Designing an antibody Fv against a PilZ domain-containing protein

The target was a PilZ domain-containing protein from Oligoflexales, possibly a single domain of it: MSGQAVRRRYIRAAPDDNEYVQIDHKLEGDFTFSYAALVVEESPLGGCSIVCLDSVGLEKGSVCRMKVGHMAPLRSEIVWVKVLDEHVVRLGVKFLE

The starting Fv, with heavy (HC) and light (LC) chains each numbered sequentially: VH: QVQLVQSGAEVKKPGSSVKVSCEASGVTFSFNFISWVRQAPGQGLEWMGGIITEDDYTNYAQKFQGRVTITADGLTSTVYMELSRLRSEDTAVYFCARPPIRNVLLLFALDIWGQGTMVTVSA VL: DIQMTQSPSSLSASVGDRVTITCRASQSIGRILNWYQQKPGKAPSLLIFSATSLQSGVPSRFSGSGSGTDFTLTISSLQPEDFATYYCQQFYNGLFTFGQGTKVEIK

Predicted structure:
């Protein structure tokens, strides 16, 4: 997989309204926006994959809360990480609630 | 590309409030995190807070918590910043700013700036 | 809130000089650290994002480095148009913070 093709694809993730997700690293309390990421792929069965900077601080097994578009926050687990470029990662997300 | 156009200069008395508008143009539906940054004469940049216009989620810098309110009107694509209980120290240029559209590398950079709104607080 | 401390607050330099400006965070912030140039009466302009990446249209004499808590902006050979005030800005946990600025003046 070439770096240019991967960079172009995730930089231009879906053009739709739900292409961004808000991330809160905390599991309790009021939801607070900590980071944002681009949604690359959504699963109707309770998951998605996102692209973000590696500074997001999430790795396989991390649990956080995510808000996709106007949806209520969902407890979310990172089930895989793929490095796409020097500072860019793609995360597989499983929604737990 | 997105442009941010702000309301005009204001002169206010101490103790009053000011509400500055920031209208986005050239934008289609996308992530809109609008920040407000002020700069007193001869001083540095100071982030006040911001809003995610899709769900009206707001964050405020600790210094301004309780005095600043940021709101959005999706019908007019306009964000407002209201600062209450004004003091002479609030005399500054107020900017709205945001990241560029659909660039994961720049999600947390302020690349697009309004022209600034001068607010003068004097007796 | 995270505090960002820039050094120096101001400096005097000549055209052709190498200029180094530093920014220190009160705690580790990773690499979400941006640099801006501001000229009097104007809005800031983005120079560097994610600590090391040059914004489109920015001359290659500008470079950024660092991660964690200590970050540096370098101008390898100062030009007349580079006399301005420079700010770092971080993002962490939904909050932005600017450094206090570094004014670069002609000697």
């Amino acid at each position: 997989m070439s770096g240019q093709a991967v960079r172009r694809r995730y930089i231009r993730a879906a053009p739709d309204d739900n292409e961004y997700v808000q991330i809160d690293h905390k599991l309790e309390g009021d939801f607070t926006f900590s980071y944002a990421a681009l949604v690359v792929e959504e699963s109707p069965l309770g998951g998605c994959s996102i692209v973000c900077l590696d500074s997001v601080g999430l790795e396989k097994g991390s649990v956080c809360r995510m808000k996709v578009g106007h949806m209520a926050p969902l407890r979310s687990e990172i089930v895989w990480v793929k490095v796409l470029d020097e500072h860019v990662v793609r995360l597989g997300v499983k929604f737990l609630e | 590309q997105v442009q941010l156009v702000q309301s005009g200069a204001e002169v206010k008395k101490p103790g009053s409030s000011v509400k500055v508008s920031c209208e986005a143009s050239g934008v289609t539906f996308s992530f809109n995190f609008i920040s407000w940054v002020r700069q007193a004469p001869g001083q540095g940049l100071e982030w006040m807070g911001g809003i995610i216009t899709e769900d009206d989620y707001t964050n405020y810098a600790q210094k301004f918590q309780g005095r600043v309110t940021i709101t959005a009107d999706g019908l007019t694509s306009t964000v407002y910043m209201e600062l209450s209980r004004l003091r002479s120290e609030d005399t500054a240029v107020y900017f709205c700013a945001r990241p560029p559209i659909r660039n994961v590398l720049l999600l947390f950079a302020l690349d697009i700036w309004g022209q600034g709104t001068m607010v003068t607080v004097s007796a | 809130d995270i505090q960002m401390t820039q050094s120096p607050s101001s400096l005097s330099a000549s055209v052709g000089d190498r200029v180094t400006i530093t920014c220190r965070a009160s705690q580790s912030i990773g690499r979400i650290l941006n640099w801006y140039q501001q000229k009097p009466g104007k809005a800031p302009s983005l120079l560097i994002f994610s600590a090391t990446s040059l914004q489109s249209g920015v001359p290659s004499r500008f470079s950024g480095s660092g991660s964690g808590t200590d970050f540096t902006l370098t101008i390898s050979s100062l030009q007349p148009e580079d006399f301005a005030t420079y700010y770092c800005q971080q993002f962490y946990n939904g909050l932005f913070t600017f450094g206090q600025g570094t004014k670069v003046e002609i000697k």

All structures and binding effects described here were computed, and none came from measurement.

Step 1. LC Arg31Lys, in CDR-L1, replaced an arginine that hydrogen-bonded to and lay against target His87. The change was predicted to be destabilizing for binding. The variant could not be placed reliably. Lysine kept the charge, so the flat guanidinium group probably mattered.

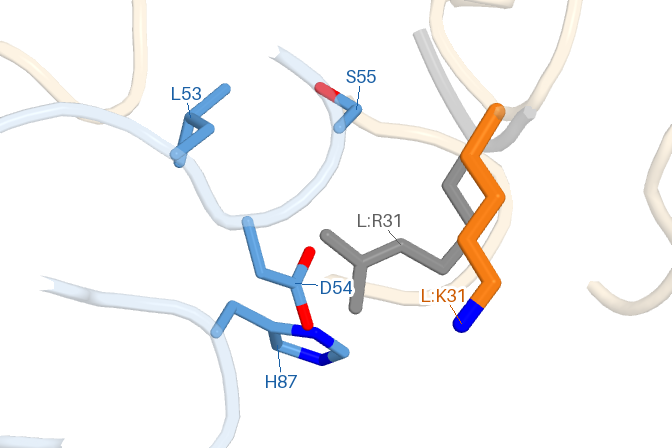
LC Arg31Lys near target Leu53, Ser55 and His87, with the old side chain gray, the new one orange and target residues blue. The close-ups each come from a single predicted structure, whose polar contacts are dashed; only those that persist from model to model count as bonds in the text.

Step 2. HC Phe31Tyr and Arg102Met came with LC Arg31Ser and Ser50Arg. The old residues touched, respectively, target Tyr20 and Ala36, Pro15, His87 and, faintly, Leu53. Compared with the current lead, still the starting design, the set was predicted to reduce affinity. No dependable pose emerged. Losing LC Arg31 again was a plausible but unseparated cause.

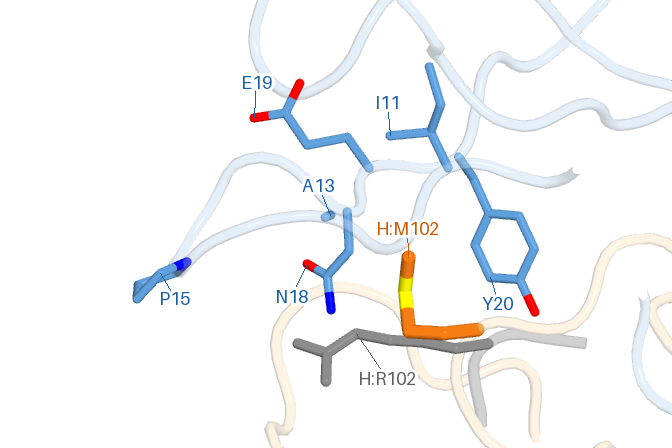
HC Arg102Met near target Pro15, Asn18 and Tyr20.

Step 3. HC Ile52Trp enlarged a CDR-H2 residue resting on target Gln22 and Phe33. Computed affinity stayed about level, and the change was not kept. The indole retained those partners and reached target Tyr20 and Ala36, while HC Val104 lost target Leu38. Extra bulk apparently fitted without net benefit.

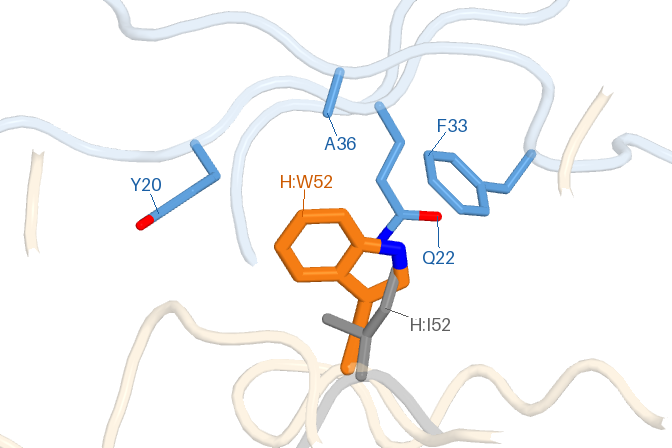
HC Ile52Trp with target Tyr20, Gln22, Phe33 and Ala36.

Step 4. HC Phe108Leu altered a CDR-H3 residue packed against target Tyr35 and Ala36. The predicted effect on binding was destabilizing, and the binding mode became uncertain. Leucine, although hydrophobic, probably could not replace a broad aromatic face beside target Tyr35.

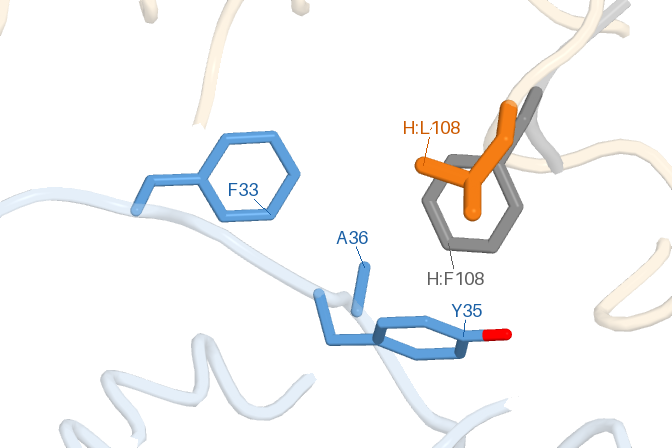
HC Phe108Leu with target Phe33, Tyr35 and Ala36.

Step 5. HC Phe33Ile, Thr53Pro and Val104Ile accompanied LC Arg31Lys. HC Phe33 had contacted target Phe33, HC Thr53 nothing consistently, HC Val104 target Leu38, Val51 and Cys52, and LC Arg31 target His87. Together the changes were expected to weaken affinity, and they gave no trustworthy pose. The lysine had been unfavorable alone, so little could be concluded about the others.

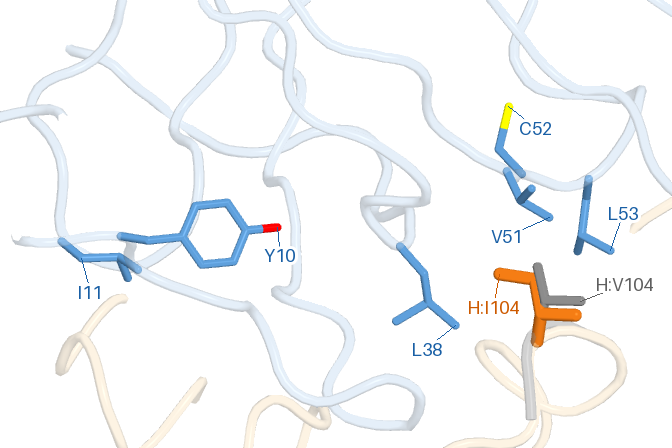
HC Val104Ile near target Leu38, Val51, Cys52 and Leu53.

Step 6. HC Leu107Met changed a CDR-H3 residue that only grazed target Ala36 and Ala37. Modelled affinity rose, and this became the current lead. Methionine settled against both alanines and target Tyr20 and Leu38, its longer, flexible chain presumably reaching hydrophobic surface that branched leucine missed. Elsewhere, LC Asn93 gained a hydrogen bond to target Ser34.

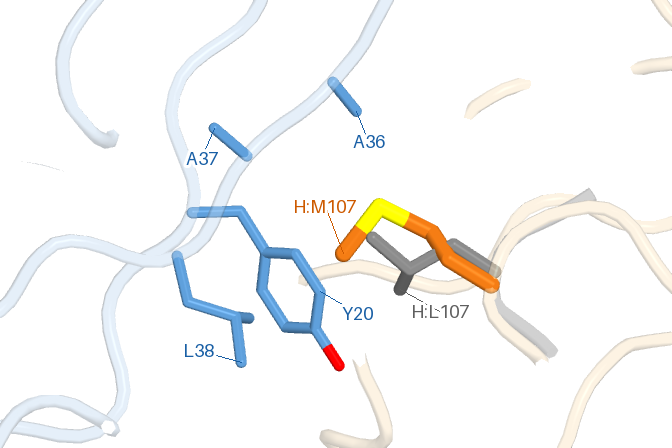
HC Leu107Met with target Tyr20, Ala36, Ala37 and Leu38.

Step 7. HC Glu54Ile was paired with HC Asn103Arg. The CDR-H2 glutamate lay against target Gly69 and His70 and hydrogen-bonded to the latter; the CDR-H3 asparagine had no regular partner. The pair was predicted to be strongly destabilizing for binding. Without a credible pose, a hydrophobic group at a polar site and an added bulky cation both remained suspects.

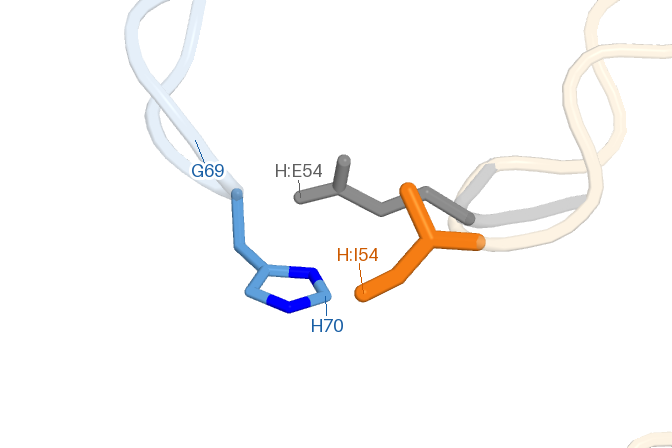
HC Glu54Ile, overlaid on the earlier design's pose, with target Gly69 and His70.

Step 8. HC Glu54Leu replaced the same partner of target Gly69 and His70, alongside LC Leu95Arg at a CDR-L3 position without lasting target contact. Against the current lead, this was predicted to reduce affinity sharply. Placement was again unreliable. HC position 54 might disfavor hydrophobic residues, but both attempts also introduced an arginine.

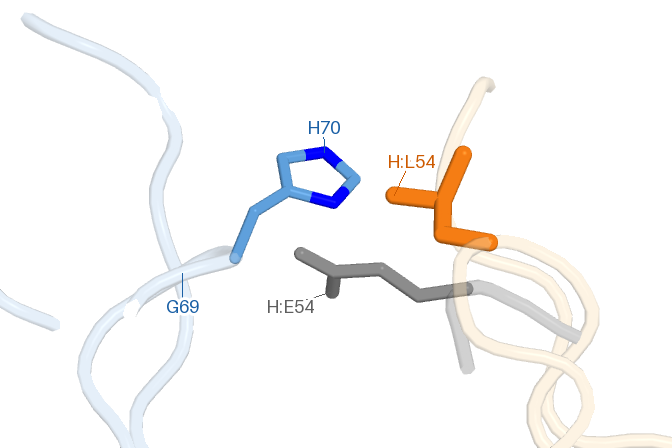
HC Glu54Leu, superposed on the earlier design's pose, with target Gly69 and His70.

Step 9. LC Asn93Glu replaced the CDR-L3 residue hydrogen-bonded to target Ser34. Computed affinity held roughly level, and the asparagine stayed. Glutamate merely brushed target Phe33, Ser34 and Tyr35, while LC Phe91 gained contact with target Ser34. The hydrogen bond seemed dispensable.

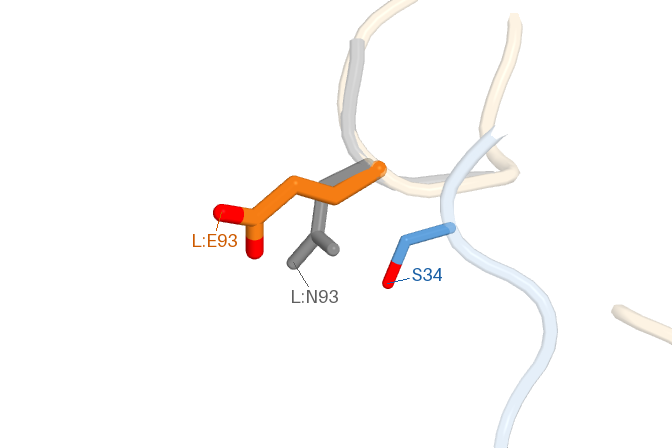
LC Asn93Glu with target Ser34.

Step 10. HC Glu54Ser, Val104Ile, Met107Leu and Phe108Gln came together. On the target, the glutamate had engaged Gly69 and His70, the valine Leu38, Val51 and Cys52, the methionine Tyr20 and Ala36 through Leu38, and the phenylalanine Tyr35 and Ala36. The predicted verdict was severely destabilizing for binding, with no convincing pose. Reversing step 6 and removing the ring examined in step 4 probably both contributed.

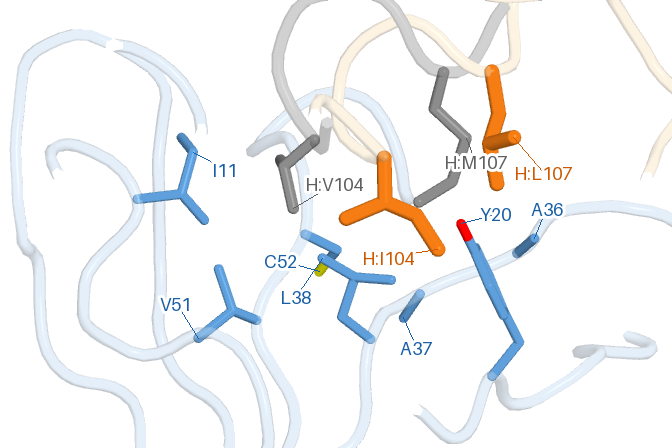
HC Val104Ile and Met107Leu, overlaid on the earlier design's pose, near target Tyr20, Ala36, Leu38 and Val51.

Step 11. HC Arg102Val joined LC Asn93Glu. The CDR-H3 arginine touched target Asn18 and bonded through its backbone to target Tyr20; the asparagine bonded to target Ser34. The pair was expected to lower affinity. The pose shifted, valine met target Arg12, and HC Met107 lost target Tyr20. Since LC Asn93Glu alone had been neutral, the valine was the likelier cause, perhaps being too short and nonpolar for this loop.

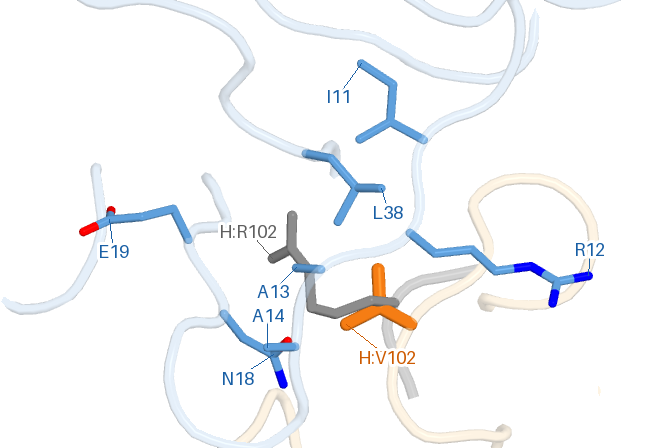
HC Arg102Val near target Arg12, Asn18 and Glu19.

Step 12. HC Phe29Asp, Glu54Ser, Tyr57Phe and Phe108Tyr were combined. HC Phe29, in CDR-H1, had no persistent contact, and HC Glu54 engaged target Gly69 and His70. HC Tyr57 lay on target Thr32 and Phe33, bonding to the latter's backbone, and HC Phe108 on target Tyr35 and Ala36. Predicted affinity rose, making this the current lead. HC Tyr108 packed against target Tyr35 and Leu53 and hydrogen-bonded to the Ala36 backbone. HC Phe57 moved to target Gln22, Phe31 and Lys67, while HC Asn59 took up the bond to the target Phe33 backbone. The aspartate and serine made only glancing contacts. A retained ring with an added hydrogen bond at HC position 108 was an attractive explanation, though no change was isolated. HC Glu54 was evidently not essential.

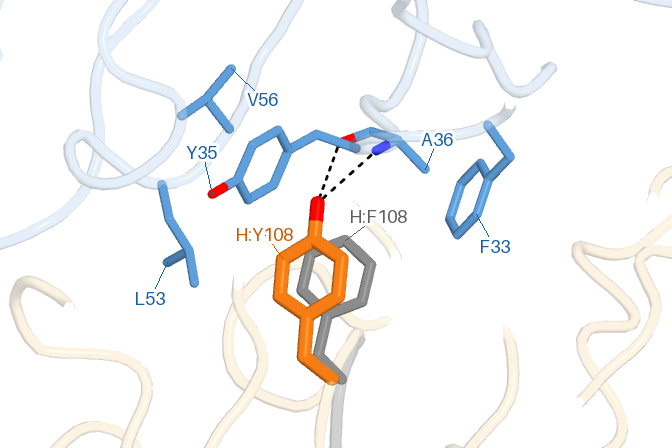
HC Phe108Tyr with target Tyr35, Ala36 and Leu53.

Step 13. LC Tyr92His and Gly94Ile altered CDR-L3, where the tyrosine skimmed target Tyr35 and the glycine made a backbone-to-backbone hydrogen bond with target Ser34. The pair was computed to be heavily destabilizing for binding. Histidine remained peripheral, while isoleucine pressed on target Phe33 and Ser34 without that bond. The pose moved, and HC Phe31 and Phe33 both lost target Phe33. Close backbone pairing may have required glycine's small size.

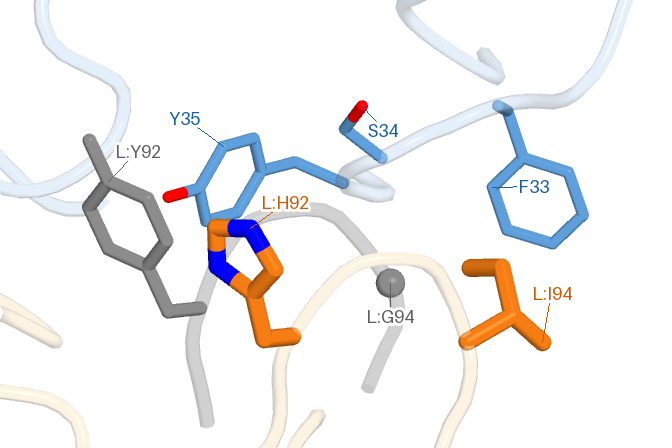
LC Gly94Ile and Tyr92His with target Phe33, Ser34 and Tyr35.

Step 14. HC Ile52Val trimmed the residue touching target Gln22 and Phe33, and LC Ser50Asp replaced a CDR-L2 serine just reaching target His87. The pair was predicted to enhance affinity and became the current lead. Valine kept target Phe33, HC Phe31 picked up target Gln22, and the aspartate packed against and hydrogen-bonded to target His87. A carboxylate suited that imidazole, though the valine might also have contributed.

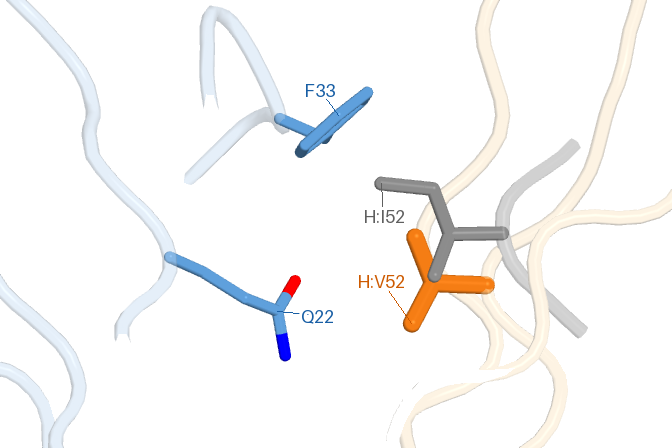
HC Ile52Val with target Gln22 and Phe33.

Step 15. HC Phe33Arg and Val104Tyr replaced the phenylalanine on target Phe33 and the valine nestled among target Ile11, Leu38, Val51, Cys52 and Leu53. Modelled affinity fell steeply, and no pose could be assigned with confidence. Putting charge at an aromatic contact or crowding the valine's hydrophobic site could each have been responsible.

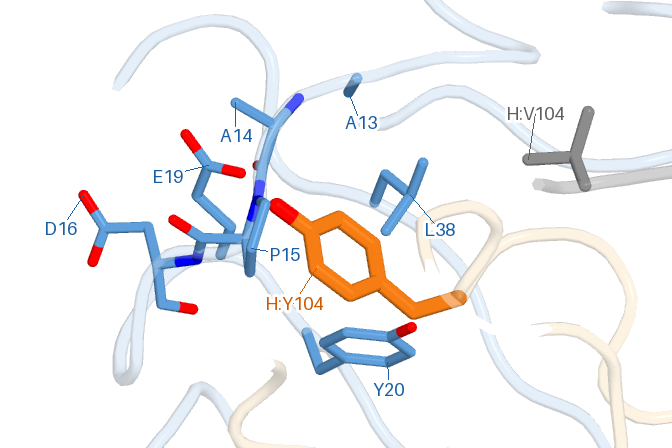
HC Val104Tyr, overlaid on the earlier design's pose, near target Pro15, Tyr20 and Leu38.

Step 16. LC Phe91Pro and Tyr92Leu replaced a ring spanning target Phe33, Ser34 and Tyr35 and its neighbor, which lightly touched target Tyr35. The predicted effect was strongly destabilizing for binding. Leucine packed against target Tyr35, but proline made no sustained contact, and HC Asp55 lost its bond to target Gln22. Removing the phenylalanine ring probably cost most, although the changes were not separated.

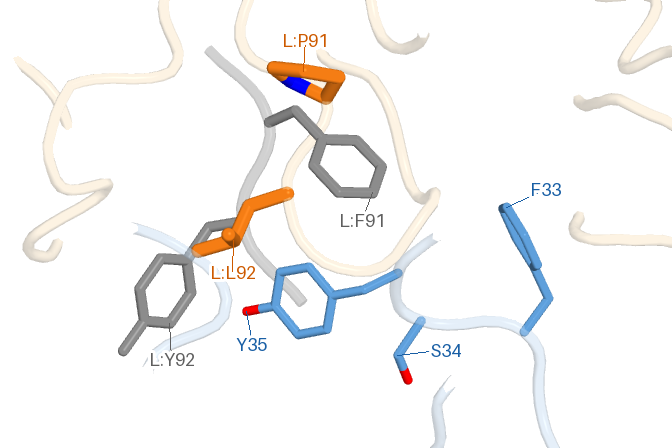
LC Phe91Pro and Tyr92Leu with target Phe33, Ser34 and Tyr35.

Step 17. HC Asp55Tyr replaced a CDR-H2 aspartate that hydrogen-bonded to target Gln22 and formed a salt bridge with target Lys67. Compared with the current lead, it was predicted to reduce affinity. Tyrosine lay against target Gln22, Gly69 and His70, and HC Arg102 lost its bonds to target Ala14 and Tyr20. The added packing apparently could not replace the charge pairing.

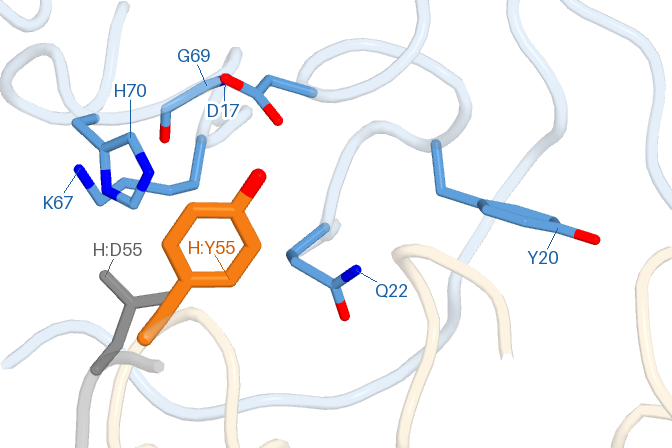
HC Asp55Tyr with target Gln22, Lys67, Gly69 and His70.

The best design came from step 14, with a confidently modelled interface and far better predicted binding than the start. It carried HC Phe29Asp, Ile52Val, Glu54Ser, Tyr57Phe, Leu107Met and Phe108Tyr, plus LC Ser50Asp.

Its sequence was: VH: QVQLVQSGAEVKKPGSSVKVSCEASGVTDSFNFISWVRQAPGQGLEWMGGIVTSDDFTNYAQKFQGRVTITADGLTSTVYMELSRLRSEDTAVYFCARPPIRNVLLMYALDIWGQGTMVTVSA VL: DIQMTQSPSSLSASVGDRVTITCRASQSIGRILNWYQQKPGKAPSLLIFDATSLQSGVPSRFSGSGSGTDFTLTISSLQPEDFATYYCQQFYNGLFTFGQGTKVEIK

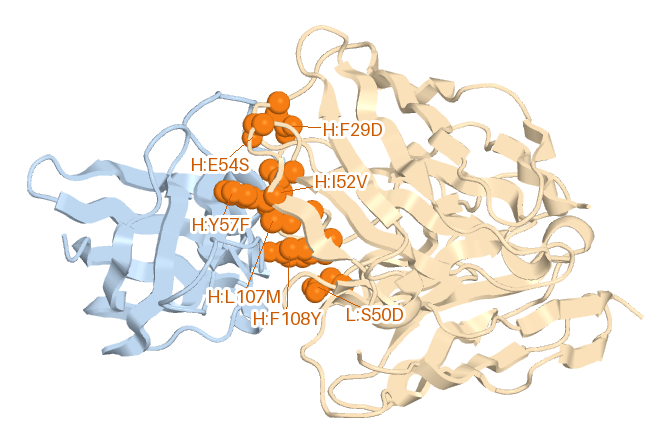
The whole final complex, with the target pale blue, the binder pale orange and side chains differing from the start as orange spheres.

Overall, the predictions favored covering the target strand from Phe33 to Leu38 with aromatic rings at HC positions 31, 33 and 108 and LC position 91, and a flexible methionine at HC 107. LC Gly94 paired with that strand's backbone, and compact HC Val104 occupied the neighboring hydrophobic patch. Around this core, they favored polar partners: HC Asp55 for target Gln22 and Lys67, HC Arg102 for the target loop from Ala14 to Tyr20, and LC Arg31 and Asp50 for target His87, with that arginine also bridging to target Glu86. HC 52 and LC 93 were more tolerant.

Single changes argued against lysine at LC 31, leucine at HC 107 or 108, and tyrosine at HC 55. Combined changes suggested, less firmly, avoiding valine at HC 102, hydrophobic residues at HC 54, bulk at HC 104 or LC 94, and loss of the rings at HC 33 and LC 91.